Nanobody variants against a Bifidobacterium metallopeptidase family protein

Target sequence: MFGTRLPRYRTRTGMFDDMVAAQVRRLGQAWPELIRPLQFAVEDVPPSDPTPWQTEPNMTSQCFPASHGIPARVVLYRMPLQTEASTKLELQLAVRDELVARIAELYGRRPEEIDPDWGL

Starting nanobody, numbered sequentially along the chain: EVQLVESGGGLVQPGGSLRLSCAASGFTLMFYIMHWVRQAPGKGLEWIGRILIVGAAEYAPSLKSLVTISRDNSKNTLYLQMNSLRAEDTATYYCVRSITGGGEFYPDHWGQGTTVTVSS

A model of the two together, with the target as the first chain:
């Protein structure tokens, strides 16, 4: 167990994943019935072949319906989000806001119904 | 070009059942919140229910036990199952696509409608 004798460095990818996991846990405590059926993932970049309903060139997140035995999903795109945020706090808030917006989209809710602090 | 084409209407006896279909083209149905609404002769529009992107359906409280909304993503088709039909269910039935997001009824495309007549 040599890892326990040395400080562990978190990569920028690992810190981003931790931010996402923390927000998913927070939202799941508040909304267990909405969050439990969903899958959450992080990808580095959005797909290069945009869909007709999502045509933004710098897409920061996306939701997908359940299909072929795969649960509904929310995907965050790390590199566009990191590019738009100037500080760690700005990134944490962007992660929160993207997750809340995509969950709201999946359930036909306003983002403020999921998180009253959305966008603040 | 976005098109919604309803079918399956007709004459049915009280107590009967009927399944309406809405064939969608020009977009992928499962990425949109889809609604069923109806209009009885001489009456205003009545919202029946919707199917969310996540896949769950929501219904008007008065119709909740009588109707089921589903979709078949492989056929890009929305369905409305109606049971225990009564004369008051006589109406033209429309499938409606809503603008993504928001959590309210924001129709952007309507089908032509299919007429259901419940008569003994």
């Amino acid at each position: 167990m040599f890892g326990t004798r040395l400080p562990r460095y978190r990569t920028r990818t690992g810190m981003f994943d931790d931010m996402v996991a923390a927000q998913v846990r927070r939202l799941g405590q508040a909304w267990p019935e909405l969050i439990r059926p969903l899958q959450f993932a992080v990808e580095d970049v959005p797909p290069s072949d945009p869909t007709p309903w999502q045509t933004e060139p710098n897409m920061t997140s996306q939701c997908f319906p359940a299909s072929h035995g795969i649960p509904a999903r929310v995907v965050l795109y790390r590199m566009p989000l990191q590019t738009e945020a100037s500080t760690k706090l700005e990134l944490q808030l962007a992660v929160r806001d993207e997750l809340v917006a995509r969950i709201a989209e999946l359930y036909g809710r306003r983002p403020e119904e999921i998180d009253p602090d959305w966008g603040l | 070009e976005v098109q919604l084409v309803e079918s399956g209407g007709g004459l049915v006896q009280p107590g009967g059942s009927l399944r309406l279909s809405c064939a969608a083209s020009g977009f992928t149905l499962m990425f949109y919140i889809m609604h069923w609404v109806r209009q009885a002769p001489g009456k205003g529009l009545e919202w029946i229910g919707r199917i969310l992107i996540v896949g769950a359906a929501e219904y008007a409280p008065s119709l909740k036990s009588l109707v089921t909304i589903s979709r078949d993503n492989s056929k890009n088709t929305l369905y409305l199952q109606m049971n225990s039909l009564r004369a008051e269910d006589t109406a033209t039935y429309y499938c409606v696509r809503s603008i993504t997001g928001g959590g309210e009824f924001y129709p952007d495309h309507w089908g032509q409608g299919t007429t259901v007549t419940v008569s003994s």

All structures and binding effects here are computed estimates, presumably reasonable but never measured.

1. I53W, in CDR2, gave a large predicted loss against the starting design, the first baseline. The isoleucine had rested against target P65, E105 and L106, whereas the tryptophan variant could not be placed reliably on the target. The indole was probably too bulky for that space.

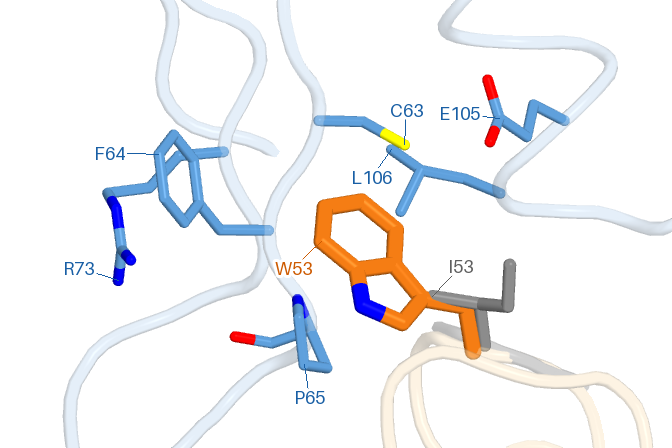
I53W laid onto the baseline pose near target P65, E105 and L106, with the old side chain gray, the new one orange and target residues blue. The close-ups each come from a single predicted structure, whose polar contacts are dashed; the description keeps to bonds found in a majority of the models.

2. I53P was also expected to hurt badly. No dependable binding pose emerged. Proline offers less reach toward target P65 and L106 and constrains the backbone, so both replacements suggested that this position needed a particular shape as well as nonpolar character.

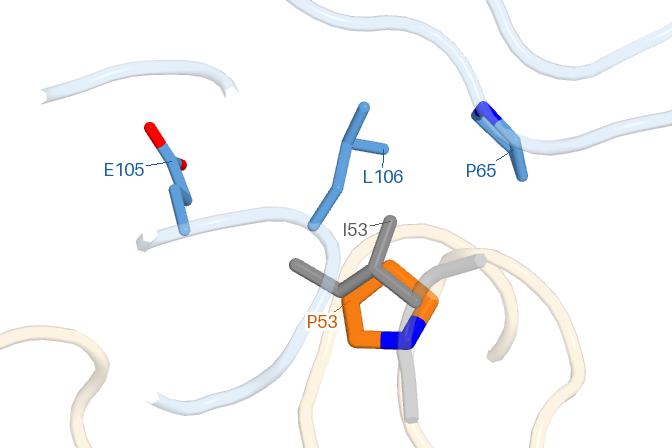
I53P laid onto the baseline pose beside target P65, E105 and L106.

3. With E58Y in CDR2, computed binding went down sharply. The glutamate had made no consistent contact with the target, yet the variant's placement became uncertain. The contacts did not explain this result.

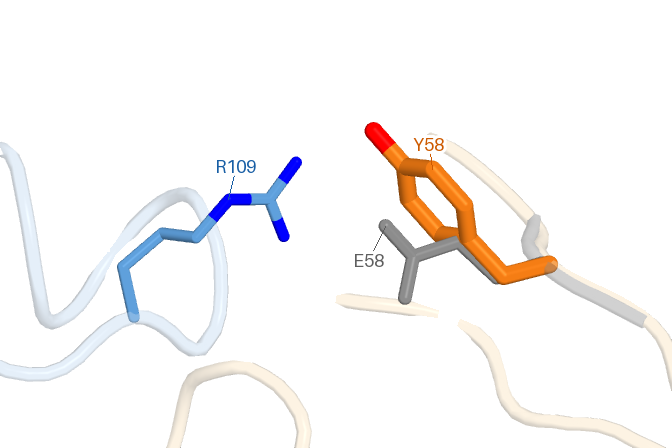
E58Y laid onto the baseline pose, with target R109.

4. R50I/V54L/G103W was predicted to destabilize the complex severely. In CDR2, R50 had hydrogen-bonded to the backbone of target G108, while V54 had lain against target L106 and Y107 and shared a backbone hydrogen bond with L106. G103 in CDR3 had skimmed target G108 to R110. The variant had no trustworthy pose, and either a lost hydrogen bond or added bulk could have been responsible.

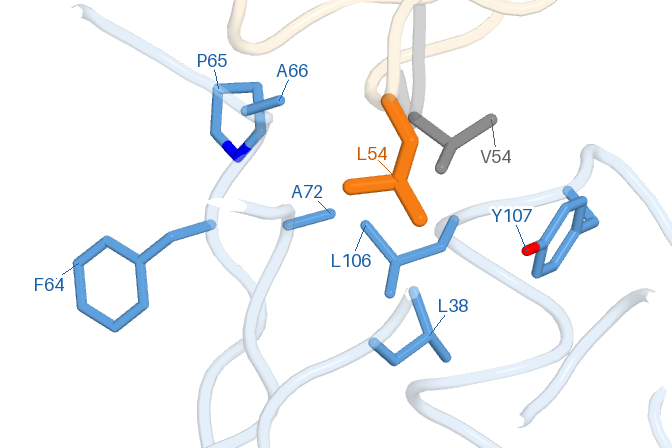
V54L laid onto the baseline pose among target L38, A72, L106 and Y107.

5. M30G, in CDR1, gave a large predicted gain and was carried into the baseline. Methionine had leaned on target P65, which glycine only grazed, and binder N73 gained a hydrogen bond to the backbone of target A66. Removing the side chain may have let the nanobody settle more comfortably against this target loop.

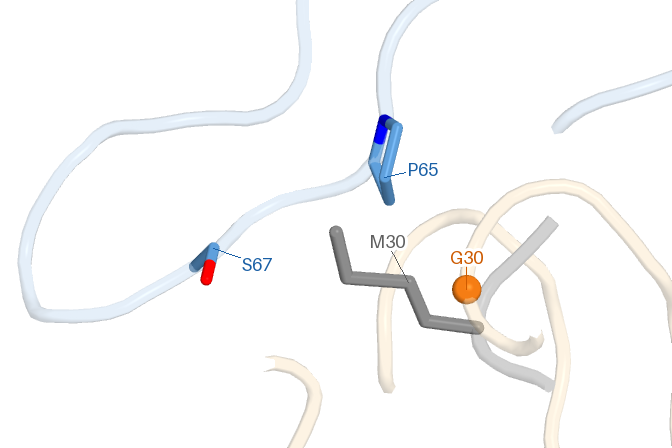
M30G beside target P65 and S67.

6. Computed binding went up with F31Y/S98G/T100F, and all three replacements joined the baseline. Y31 in CDR1 kept the contacts with target W53, F64 and P65, and position 98 in CDR3 had no lasting contact either way. Where T100 had met only target E105, F100 also reached A101 and P111. Binder R50 came to rest against target G108, and binder F105 against target E105 and G108, although the N73 hydrogen bond disappeared. Broader burial by the F100 ring was a plausible cause, but no replacement was tested alone.

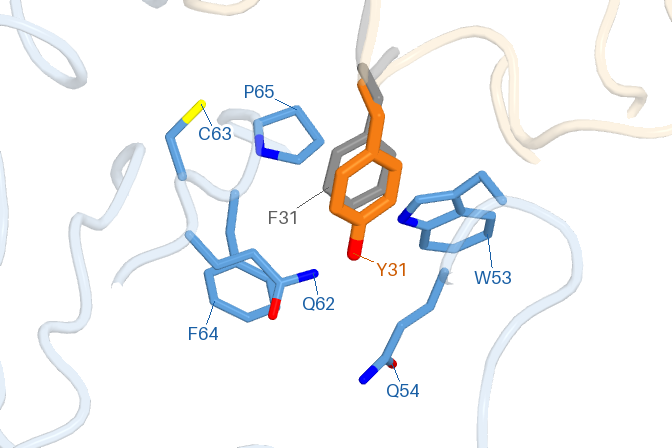
F31Y with target W53, F64 and P65.

7. G26E/L52H/F100R was expected to hurt greatly. G26 in CDR1 had brushed target P52, L52 in CDR2 had sat against target Y107, and F100 had covered target A101, E105 and P111. The variant found no reliable position. Making two hydrophobic contact residues polar was a likely cost, though it could not be separated from the new charge at 26.

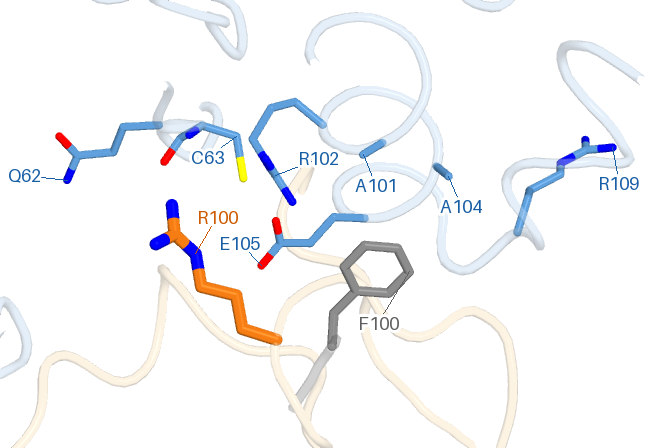
F100R laid onto the baseline pose near target A101, A104 and E105.

8. Y31F/F100H/F105W brought a large predicted loss. F31 retained target F64 and P65 but lost W53, and H100 held no steady contact. In CDR3, W105 kept target E105 and G108 but lost R109, while binder R50 no longer lay snugly on G108. The interface thinned at all three replaced sites, so the cost may have been shared.

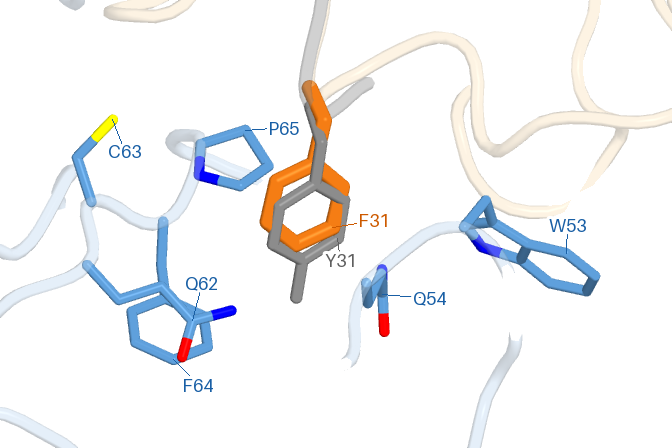
Y31F with target W53, F64 and P65.

9. Y32L, in CDR1, was predicted to destabilize the complex strongly. The tyrosine had pressed against target W53, a contact leucine did not maintain. Binder F100 also lost target A101 and E105, and R50 its close fit with target G108. New hydrogen bonds from binder R71 and N73 to the target A66 backbone did not compensate. The aromatic contact seemed to help seat the other loops.

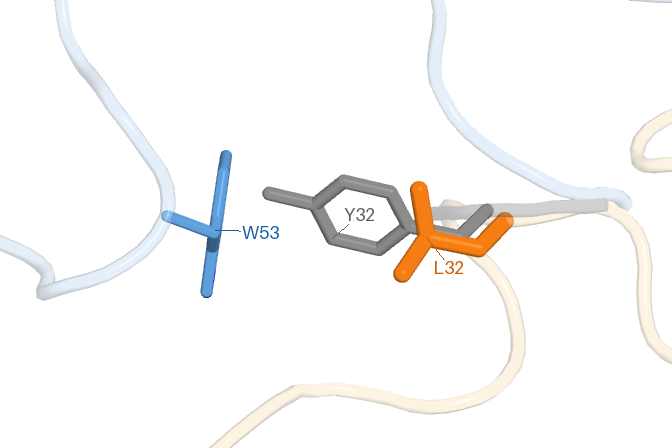
Y32L beside target W53.

10. Computed binding fell steeply with Y31V/L52N/V54Q. The old side chains had covered target W53, F64, P65, L106 and Y107, and without them the pose was uncertain. Losing a ring and putting two amides against a largely nonpolar surface probably reduced hydrophobic burial, though the individual effects remained unknown.

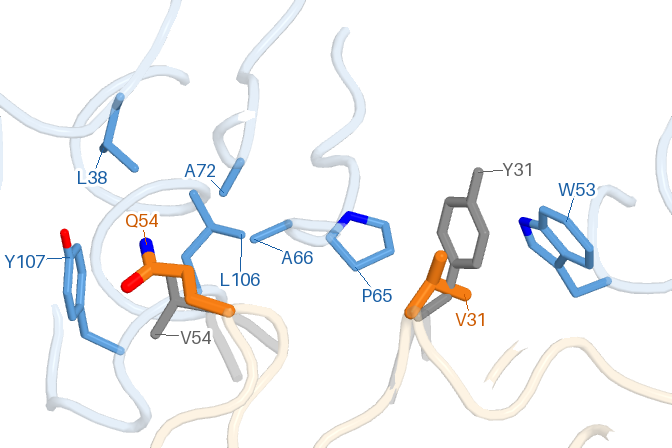
V54Q and Y31V laid onto the baseline pose with target W53, P65, L106 and Y107.

11. V54L alone produced a large predicted loss. Valine had fitted against target L106 and Y107 with its backbone hydrogen-bonded to L106, but the leucine variant could not be positioned with confidence. With the two backbones so close, even one extra carbon may have been too much. This replacement might also have been enough to account for round 4.

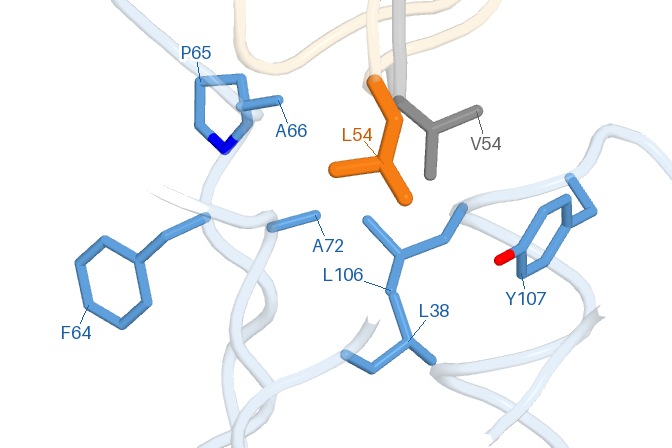
V54L laid onto the baseline pose near target A66, A72, L106 and Y107.

12. Y32V was expected to hurt substantially. Like leucine in round 9, valine gave up target W53, and the same contacts of binder R50 and F100 went with it. Two aliphatic replacements behaving alike suggested that hydrophobicity was no substitute for the reach and flat face of tyrosine.

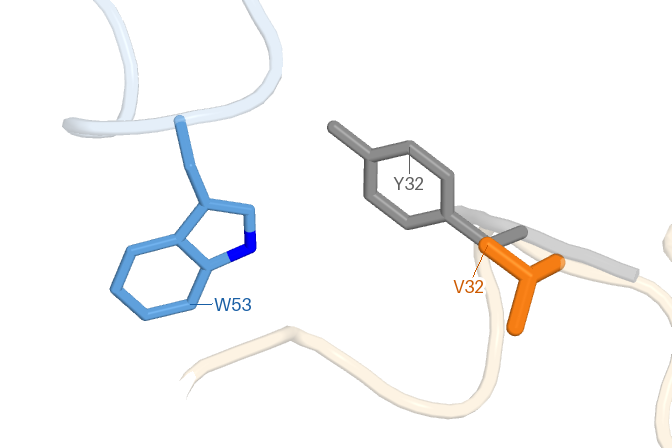
Y32V beside target W53.

13. G30V/F100H/G103K sent computed binding far down. V30 made fuller contact with target P65, and H100 hydrogen-bonded to target E105 but gave up A101 and P111. Position 103 exchanged glancing contacts with target P111 and W118 for equally faint ones with G108 and R110. Binder R50 and F105 both lost packing as well. The new hydrogen bond apparently could not repay the combined losses.

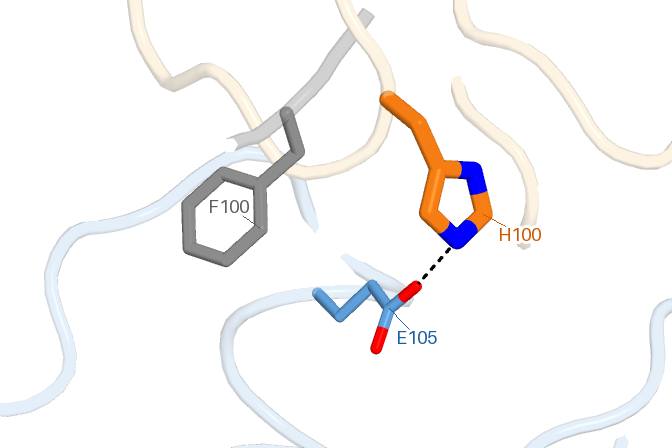
F100H beside target E105, with the baseline binder laid onto the variant's pose.

14. A large predicted loss followed Y31F/F100I/F105L. F31 again lacked target W53, I100 reached only target E105, and L105 had no persistent contact. Binder N73 regained its hydrogen bond, while R50 fitted less closely against target G108. Aliphatic side chains seemed to cover this surface less well than the CDR3 rings, but the missing Y31 hydroxyl could also have mattered.

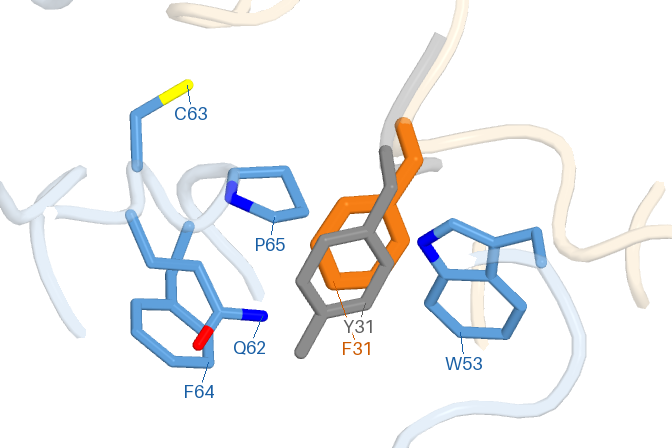
Y31F near target W53, Q62, F64 and P65.

15. T28V, in CDR1, was predicted to destabilize the complex markedly. Valine made more contact with target W53 than the light touch of threonine, but binder R50 lost its packing against target G108. The contacts explained the size of the loss poorly. Since the two side chains are similar in shape, the hydroxyl may have supported the loop's conformation.

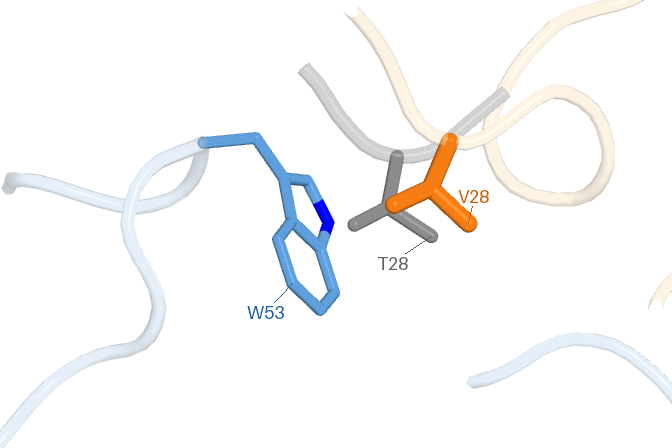
T28V beside target W53.

16. With F105Y, computed binding dropped heavily. Phenylalanine had lain across target E105, G108 and R109, and tyrosine held none of them. Binder R50 lost both its hydrogen bond and its packing with target G108, and F100 lost target A101, although the N73 hydrogen bond returned. The site probably had no room or polar partner for the added hydroxyl.

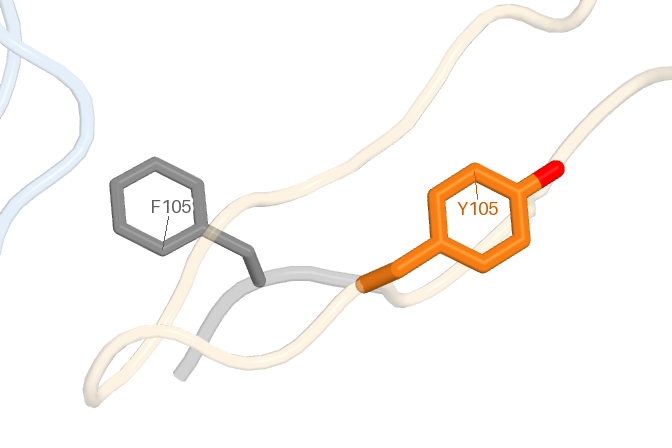
F105Y with the baseline binder laid onto the variant's pose and no target residue near enough to draw.

17. G30H/F100R/G103V was expected to hurt. H30 rested on target P65, and V103 only grazed target G108 and R109. R100 gave up target A101 and P111 but formed a salt bridge with E105, touched W53 and hydrogen-bonded to the C63 backbone. The pose shifted, and binder F105 lost its hold on target E105, G108 and R109. That may have outweighed the new polar contacts, though no single replacement could be blamed.

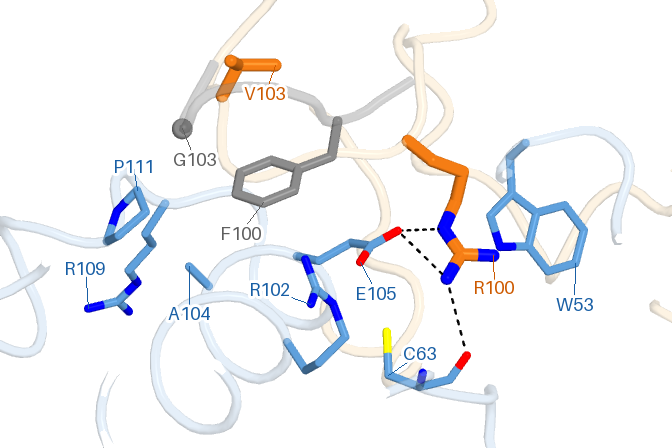
F100R and G103V with target W53, C63, E105 and R109.

18. Y32F/V54L/E104Q gave a large predicted loss. Y32 had contacted target W53, V54 had met target L106 and Y107, and E104 in CDR3 had formed a salt bridge with target R110. No credible pose remained. Because V54L had done the same alone, this round said little about the Y32 hydroxyl or the salt bridge.

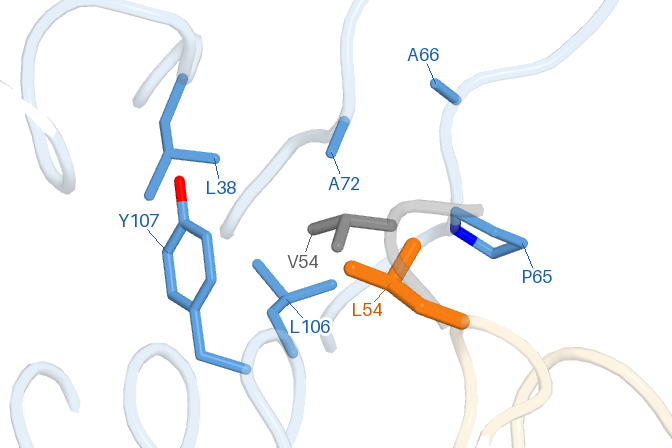
V54L among target L38, A72, L106 and Y107.

The best design was the baseline from round 6, carrying M30G/F31Y/S98G/T100F. It had a confidently modelled interface and a large predicted gain over the start.

Final sequence: EVQLVESGGGLVQPGGSLRLSCAASGFTLGYYIMHWVRQAPGKGLEWIGRILIVGAAEYAPSLKSLVTISRDNSKNTLYLQMNSLRAEDTATYYCVRGIFGGGEFYPDHWGQGTTVTVSS

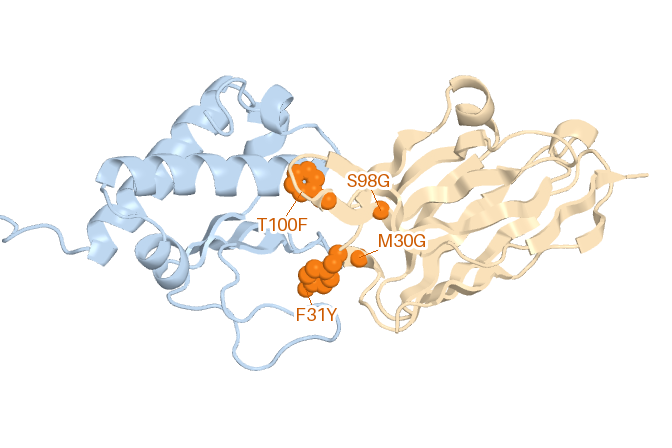
The final complex, with the target pale blue, the binder pale orange and side chains that differ from the start as orange spheres.

The predictions favored a binder with closely fitted, mostly aromatic and aliphatic contacts from all three loops. In CDR1, that meant tyrosines at 31 and 32 against target W53, with Y31 also covering F64 and P65, alongside glycine at 30 and threonine at 28. In CDR2, they favored compact, branched I53 and V54, whose backbones hydrogen-bonded to target L106. Nearby, L52 met target Y107 and R50 bonded to the target G108 backbone, though neither was varied alone. In CDR3, the preferred arrangement placed phenylalanines at 100 and 105 around target E105, with binder E104 paired to target R110. Of those three positions, only 105 was tested in isolation.

The predictions argued against tryptophan or proline at binder position 53, leucine at 54, aliphatic residues at 32, valine at 28, methionine at 30, and tyrosine at 58 or 105. Extra hydrogen bonds or a new salt bridge brought no predicted gain in variants that gave up the aromatic contacts.